# Fitting a Minibinder to a Chlamydial Protein Surface

How does a small helical protein cover a surface where oily side chains sit among charged and polar ones? Burying hydrocarbon is usually favorable, but a polar group that loses its water needs a new partner. That is the problem posed by our target, a type I restriction enzyme R protein N-terminal domain-containing protein from Chlamydiia.

Target sequence: MIRQSLLSLMVNRLGYPLETLVVERGLDQMPHLNLNSRQIPSRRADIVCFAKGIHPKHSLYPLLLIECKSVKLDAKAKNQVIGYNRYLQSLFISLANAEGVQTGRFNPSMNGYEFINGLPRYADLVNSCLF

Starting minibinder, 76 residues: SEEEIVEEFAREWRELWRELRRKVRKARRLAREGEISEAEARAMMRDLFKEYKEKFFEAHEKFFKELIEEEEAEAQ

The predicted pose of the binder on its target:
């Protein structure tokens, strides 16, 4: 399974602490959110990495949202994940399929998300999350 | 509109960055002029980065909240 292989890579090779990773969690179960019952997407997030100590008030904050896709990682797939991230408010997002991973962040200077190939190491994301 | 929300966020982000840079430069100048020690300047800069980390997160969260509110308003 793409998701299970990715979790193994994250923990064993990319330095993601196992305790930071949650799987198949809905927006109503995210500790940093206080969502009302209005139009909340019902879809569960595939993988979320909650980093400790990056947020001044929340002890855990989503550093990375990863969505596993069975399709090409095109603009349509990216826009679906970007739309979901408006509610989750993760600092980074990744899309993964059988061929690879792309990772993005919102860049205010470009008025949009910028994507790179690959999945960064945990420490690199933590060190670059605001600056 | 969404475009206005993005532009407001970009402007706020740039303003926070300029303020931080100005204050960091001041701390470095004071150390260079001998008014404070190098260790004191490093402590001042550490405190500035902590303060502005809070401000950056507040701007980031406000941005997403406004985007959600705009999306909900347009859906109605």
């Amino acid at each position: 399974m793409i998701r299970q292989s990715l979790l193994s890579l994250m923990v064993n090779r990319l330095g993601y602490p196992l305790e930071t990773l949650v799987v198949e969690r809905g927006l109503d179960q995210m500790p940093h959110l206080n969502l009302n019952s209005r139009q909340i997407p019902s879809r569960r997030a595939d993988i979320v990495c909650f980093a400790k100590g990056i947020h001044p008030k929340h002890s855990l904050y989503p550093l990375l949202l990863i969505e596993c896709k069975s399709v090409k990682l095109d603009a349509k797939a990216k826009n679906q994940v970007i739309g979901y991230n408006r509610y989750l408010q993760s600092l980074f997002i990744s899309l993964a399929n059988a061929e690879g991973v792309q990772t993005g962040r919102f860049n205010p200077s470009m008025n949009g998300y910028e994507f790179i190939n690959g999945l960064p190491r945990y420490a690199d994301l933590v060190n670059s999350c605001l600056f | 509109s969404e475009e206005e929300i993005v532009e407001e966020f970009a402007r706020e982000w740039r303003e926070l960055w300029r303020e931080l840079r100005r204050k960091v430069r001041k701390a470095r100048r004071l150390a260079r002029e001998g008014e404070i020690s190098e260790a004191e300047a490093r402590a001042m800069m550490r405190d500035l980065f902590k303060e502005y980390k809070e401000k950056f997160f507040e701007a980031h969260e406000k941005f997403f909240k406004e985007l959600i509110e705009e999306e909900e308003a347009e859906a109605q």

The binder meets the target with two helices. Each mutant is built on the running best and compared with it, and its mutations carry forward only if it ranks higher. All structures, gains, losses and ties here are computed rather than measured.

## 1. What does E2Q do?

E2Q ranks lower. On the binder's first helix, E2 forms a salt bridge with target R86. Glutamine keeps the shape but drops the charge, and the mutant has no reliable pose, which suggests that the charge matters.

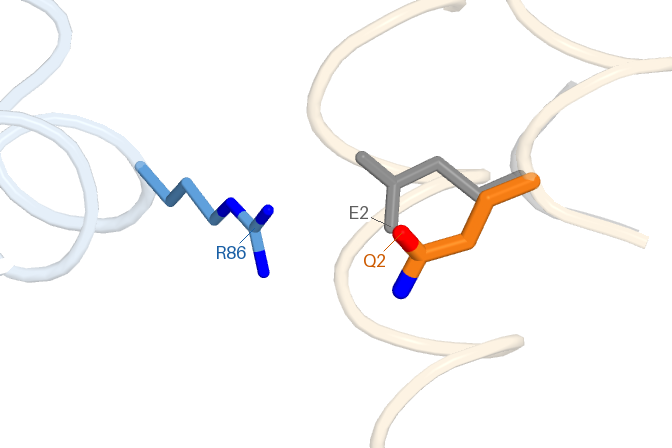
E2Q beside target R86, with the old side chain gray, the new one orange and the target's residues blue. In every panel, a dashed line is a polar contact in that particular model; the text counts only contacts that most of the models share.

## 2. How do W17M and F57K fare?

Together they bring a predicted loss. W17 touches target F131, while F57, on the second helix, nestles among target I54, H55, P56, Y61, L91 and L130. Burying lysine's charge there could explain the now uncertain pose, though W17M may contribute.

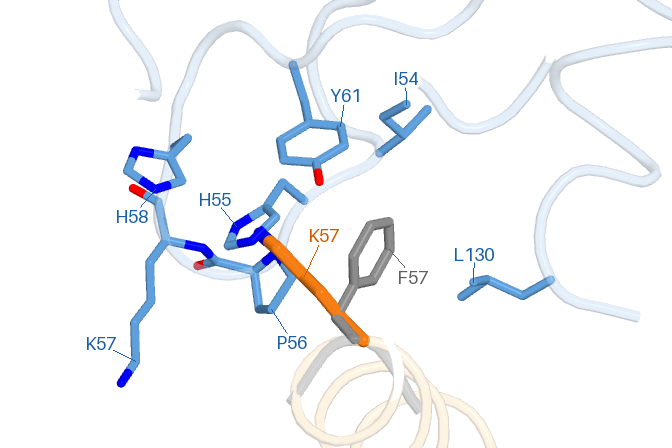
F57K laid onto the earlier pose, near target I54, H55, P56, Y61 and L130.

## 3. What about V6T with F64N?

The predicted effect is positive, and both mutations enter the running best. T6, on the first helix, keeps valine's contact with target N111 and adds target F106. N64, on the second, lies against target R86 and Q89, as phenylalanine did. An amide plausibly suits those polar neighbors, but either mutation could be responsible.

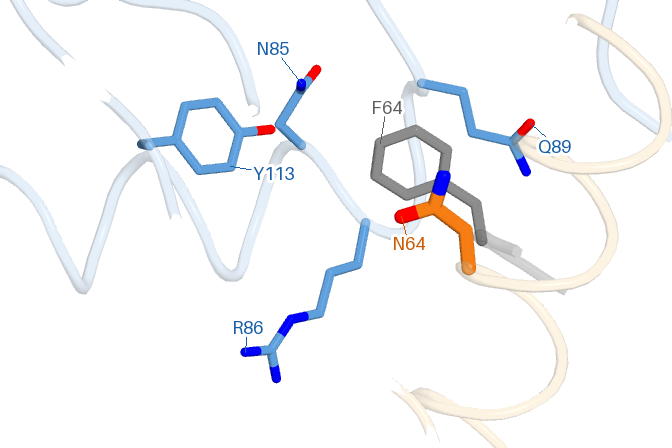
F64N with target N85, R86, Q89 and Y113.

## 4. What follows from F9M and I68F?

A large predicted loss follows. F9 rests on target F106 and P108, and I68 on target R86 and Y87. Removing a ring from the first helix or adding one to the second may spoil the fit, and no convincing pose emerges.

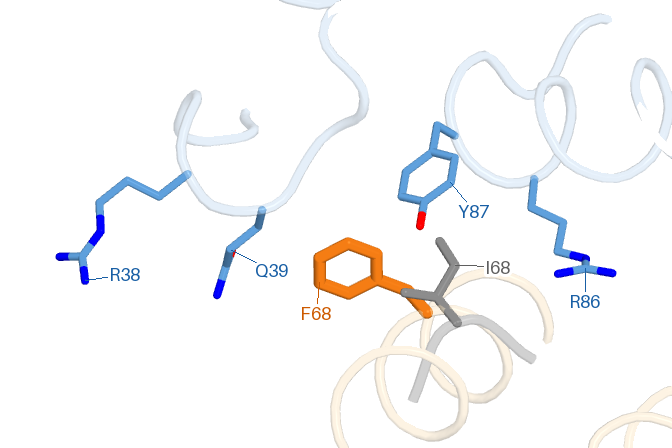
I68F with target R38, Q39, R86 and Y87.

## 5. Where do E61Q and N64H rank?

This mutant ranks lower. E61 only grazes target H55 and Q89 in the running best, while N64 meets target R86 and Q89. The lost charge or the bulkier ring could be responsible, but the new pose is too uncertain to tell.

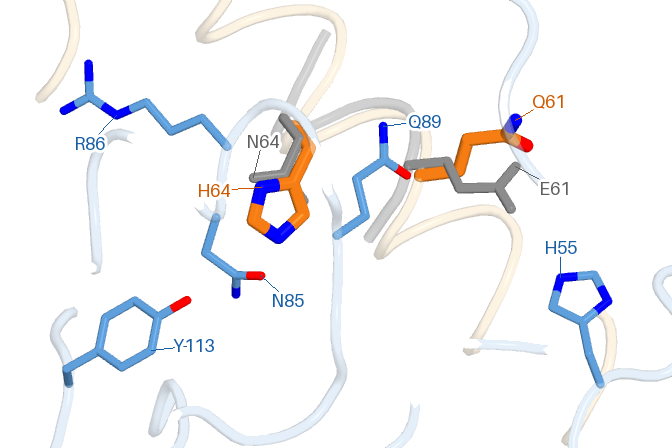
N64H and E61Q near target H55, R86 and Q89.

## 6. What happens with A10W and I68E?

The predicted effect is strongly negative. Little A10 sits against target P108, where tryptophan may not fit. Glutamate at 68 could in principle pair with target R86, but it sacrifices isoleucine's hydrophobic surface. There is no dependable pose to separate these explanations.

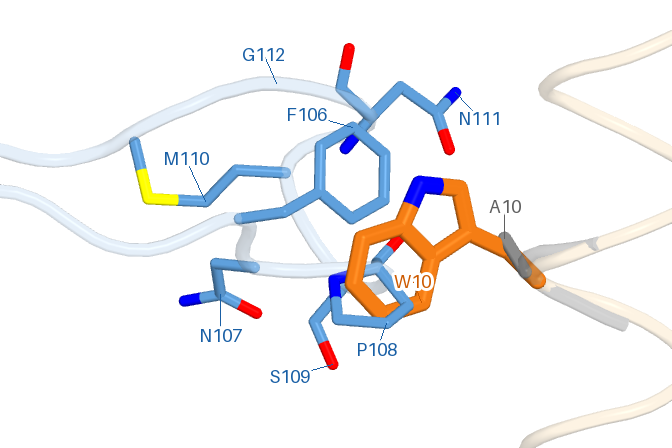
A10W laid onto the earlier pose, near target F106, P108 and N111.

## 7. How do W13Y and K53I compare?

They rank far lower. W13 lies on target P108, and K53 hydrogen-bonds to the backbone of target I54. Tyrosine offers a smaller ring and isoleucine's side chain cannot donate that bond, so either might account for the unsettled pose.

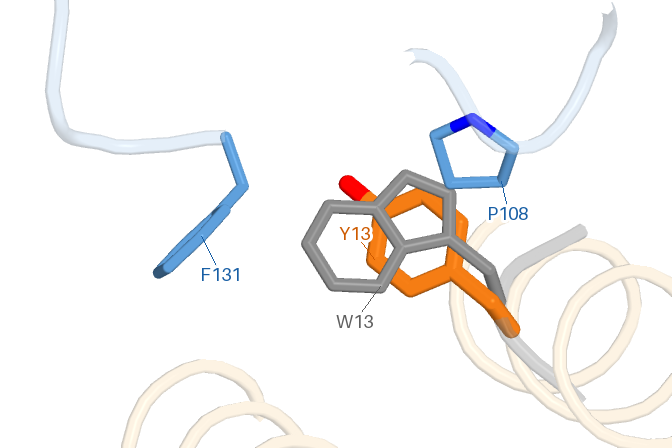
W13Y laid onto the earlier pose, with target P108 and F131.

## 8. What do H60F and N64F do together?

The pair gives a large predicted loss. H60 and N64 both touch target Q89, and making them oily leaves the binder's placement unclear. Since the starting design accommodates F64, suspicion falls more on H60F.

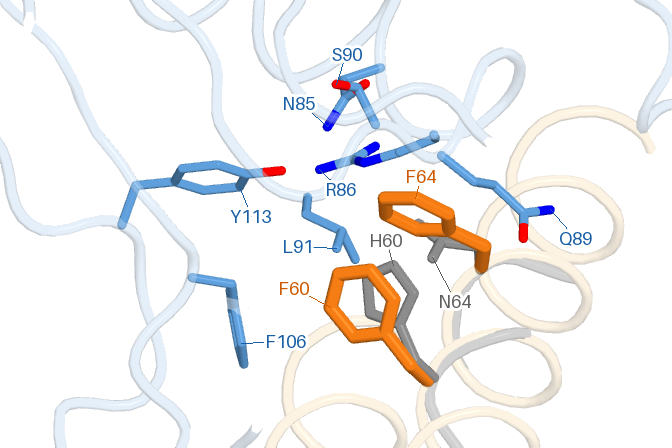
N64F and H60F laid onto the earlier pose, near target R86, Q89 and L91.

## 9. What about F63M with I68W?

This mutant ranks far lower. F63 leans on target F106, and I68 on target R86 and Y87. Methionine gives up an aromatic pairing, while tryptophan may crowd its neighbors. Without a trustworthy pose, both remain guesses.

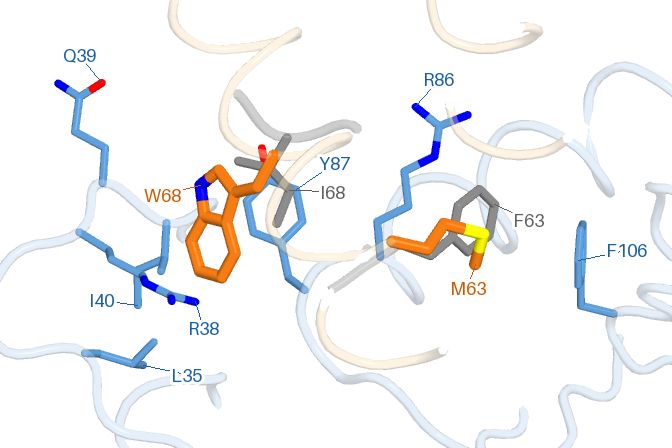
I68W and F63M near target R86, Y87 and F106.

## 10. How do K65Q and L67W fare?

Their predicted effect is strongly negative. On the second helix, K65 has no lasting target contact, whereas L67 touches target R86. The mutant finds no clear pose, perhaps because tryptophan is too bulky, although losing lysine could also affect the helix.

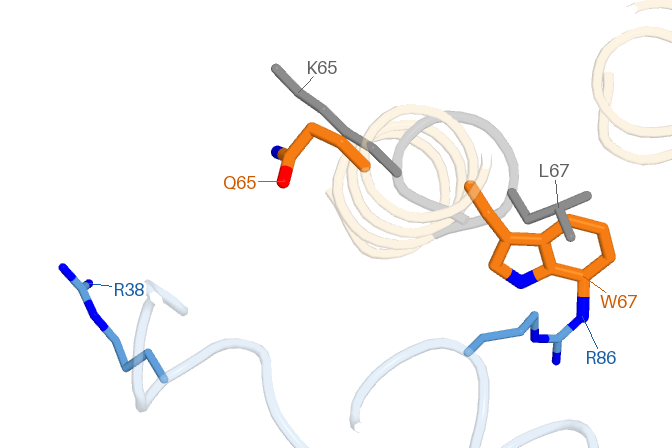
L67W and K65Q with target R38 and R86.

## 11. What does H60F do alone?

H60F by itself brings a large predicted loss. Histidine lies against target Q89, and phenylalanine yields no reliable pose. The smaller, polar ring appears important, and its removal could be enough to explain mutant 8.

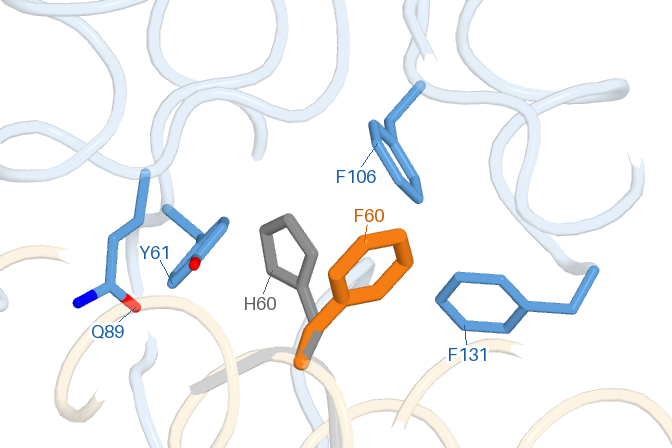
H60F laid onto the earlier pose, with target Y61, Q89, F106 and F131.

## 12. What happens with K53R and F63W?

The result is a large predicted gain, and both join the running best. R53 trades lysine's backbone hydrogen bond at target I54 for packing against target L130. W63 stays on target F106 with a broader ring.

On the first helix, A10 and W13 now also reach target F106, and R14 hydrogen-bonds to the backbone of target P108. The binder seems to seat more snugly overall, though neither mutation can be credited alone.

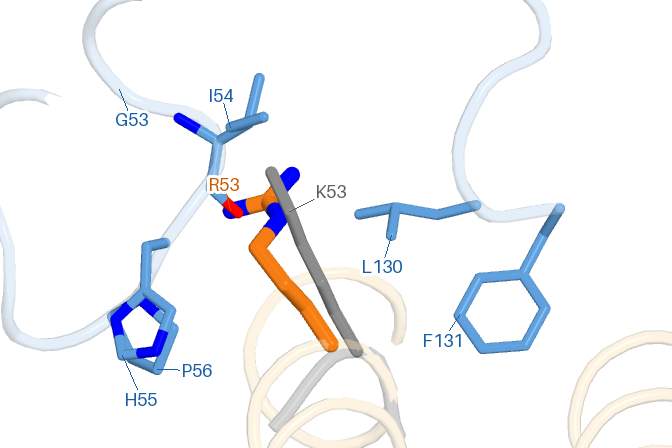
K53R near target I54, L130 and F131.

## 13. Where do E54F and N64Q rank?

They rank far lower. E54 rests against target P56, and N64 against target R86 and Q89. A ring might seem a natural partner for proline, and glutamine is just one carbon longer than asparagine, yet the pose becomes uncertain. The contacts do not explain why.

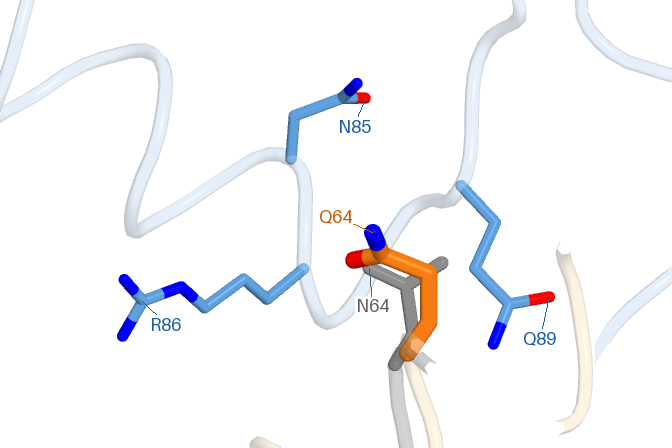
N64Q with target N85, R86 and Q89.

## 14. What does H60F do in this background?

Its predicted effect is again strongly negative. H60 still meets target Q89, and the mutant again lacks a credible pose. Even with R53 and W63 present, this spot appears to favor histidine's polar ring.

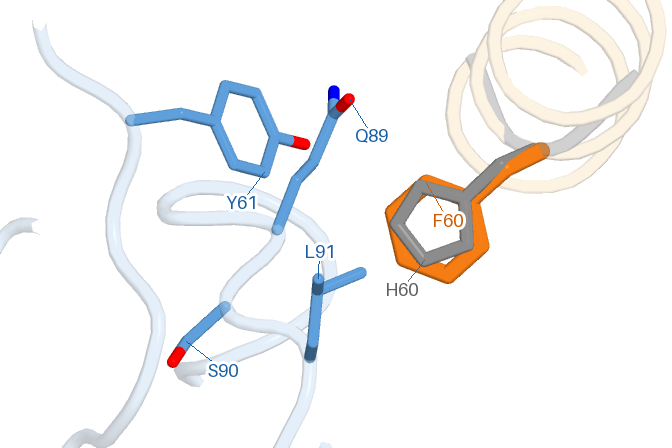
H60F laid onto the earlier pose, with target Y61, Q89, S90 and L91.

## 15. How do A10G and F57Y compare?

This pair ranks far lower. A10 packs against target F106 and P108, whereas glycine merely brushes target P108 and N111. Y57 keeps most of phenylalanine's neighbors, swaps target L130 for F131, and hydrogen-bonds to the backbone of target I54.

Binder R53 gains contacts too, but packing is lost between W13 and target F106, R14 and target P108, and Y52 and target F131. The new contacts apparently cannot make up for that, and glycine may also loosen the helix.

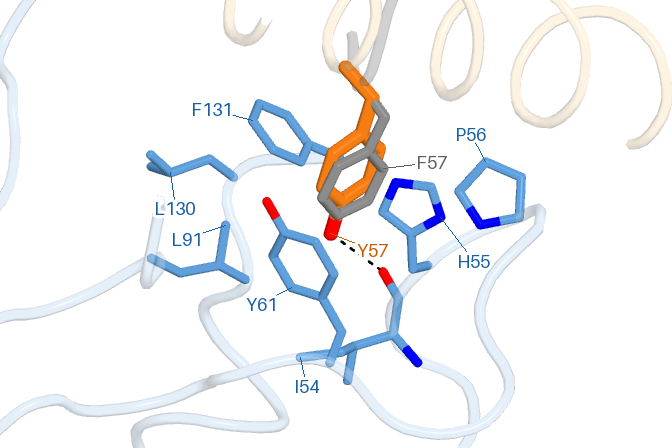
F57Y among target I54, H55, P56, Y61, L91, L130 and F131.

## 16. What follows from L20V?

The ranking is essentially unchanged, so the running best keeps L20. On the first helix, the shorter valine loses leucine's contact with target F131, while binder R53, F56 and F57 slip off target L130. The contacts alone do not explain why this costs so little.

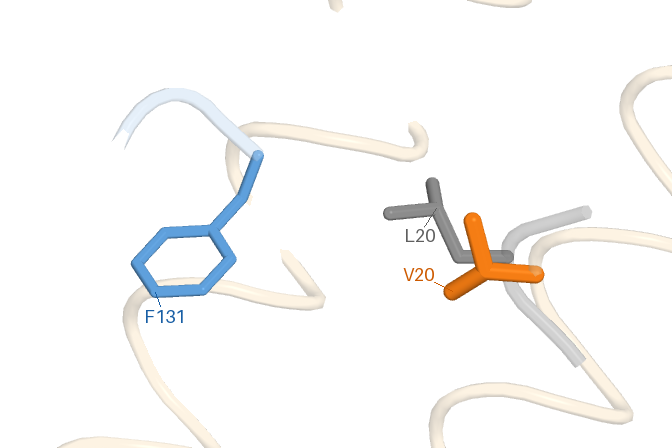
L20V beside target F131.

## 17. What about R14W with F49M?

These mutations produce a large predicted loss. R14 packs against target P108 and hydrogen-bonds to its backbone, while F49 only skims target F131. Losing arginine's interactions seems the likelier cause, but the mutant has no dependable pose to check.

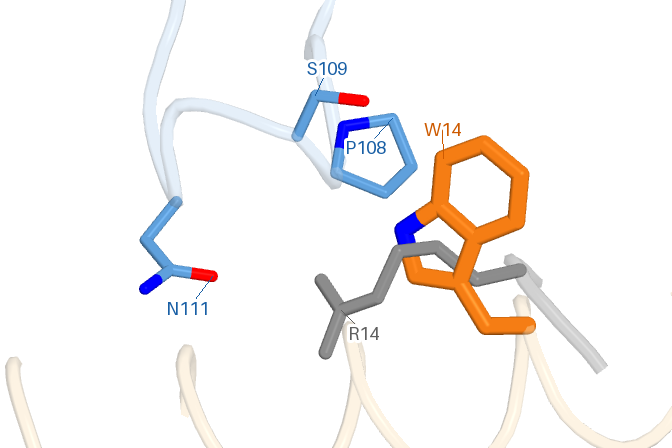
R14W with target P108, S109 and N111.

## 18. What does W17H do?

W17H ranks higher and becomes the running best. Histidine keeps tryptophan's contact with target F131. Binder Y52 now packs against target L130 and hydrogen-bonds to its backbone, while F56 leaves target F131. The smaller ring may let this target loop settle differently between the helices.

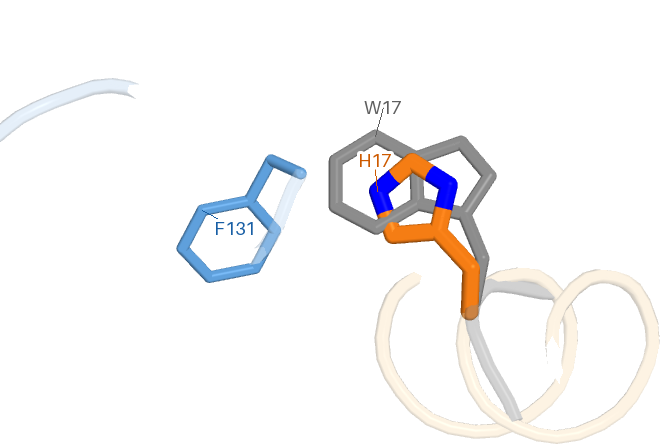
W17H beside target F131.

## What does this target want from a binder?

The overall best carries V6T, W17H, K53R, F63W and F64N. It ranks far higher than the start, and its interface is predicted with confidence.

Final sequence: SEEEITEEFAREWRELHRELRRKVRKARRLAREGEISEAEARAMMRDLFKEYREKFFEAHEKWNKELIEEEEAEAQ

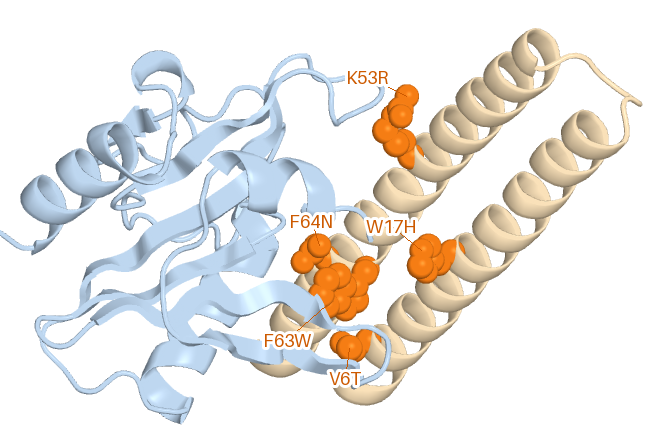
The final complex, with the target pale blue, the binder pale orange and side chains that differ from the start as orange spheres.

The predictions favor aromatic side chains on the oily patches. Binder F57 sits among target I54, H55, P56, Y61, L91 and L130, while F9, W13 and W63 gather around target F106, alongside the compact T6 and A10. Near target L130 and F131, they favor histidine over tryptophan at binder position 17, with Y52 and R53 packing close by. Position 20 accepts leucine or valine.

Elsewhere the favored chemistry is polar. Binder E2 and E71 form salt bridges with target R86, H60 and N64 meet target Q89, and R14 and Y52 hydrogen-bond to the backbone of target loops.

The clearest things to avoid are phenylalanine at binder position 60 and removing the charge at 2, each tested alone. Paired mutations warn more tentatively against bulky rings at 10, 14, 67 and 68, glycine at 10, and lysine or tyrosine at 57. Overall, the predictions favor matching each patch in size and polarity over simply adding hydrophobic bulk.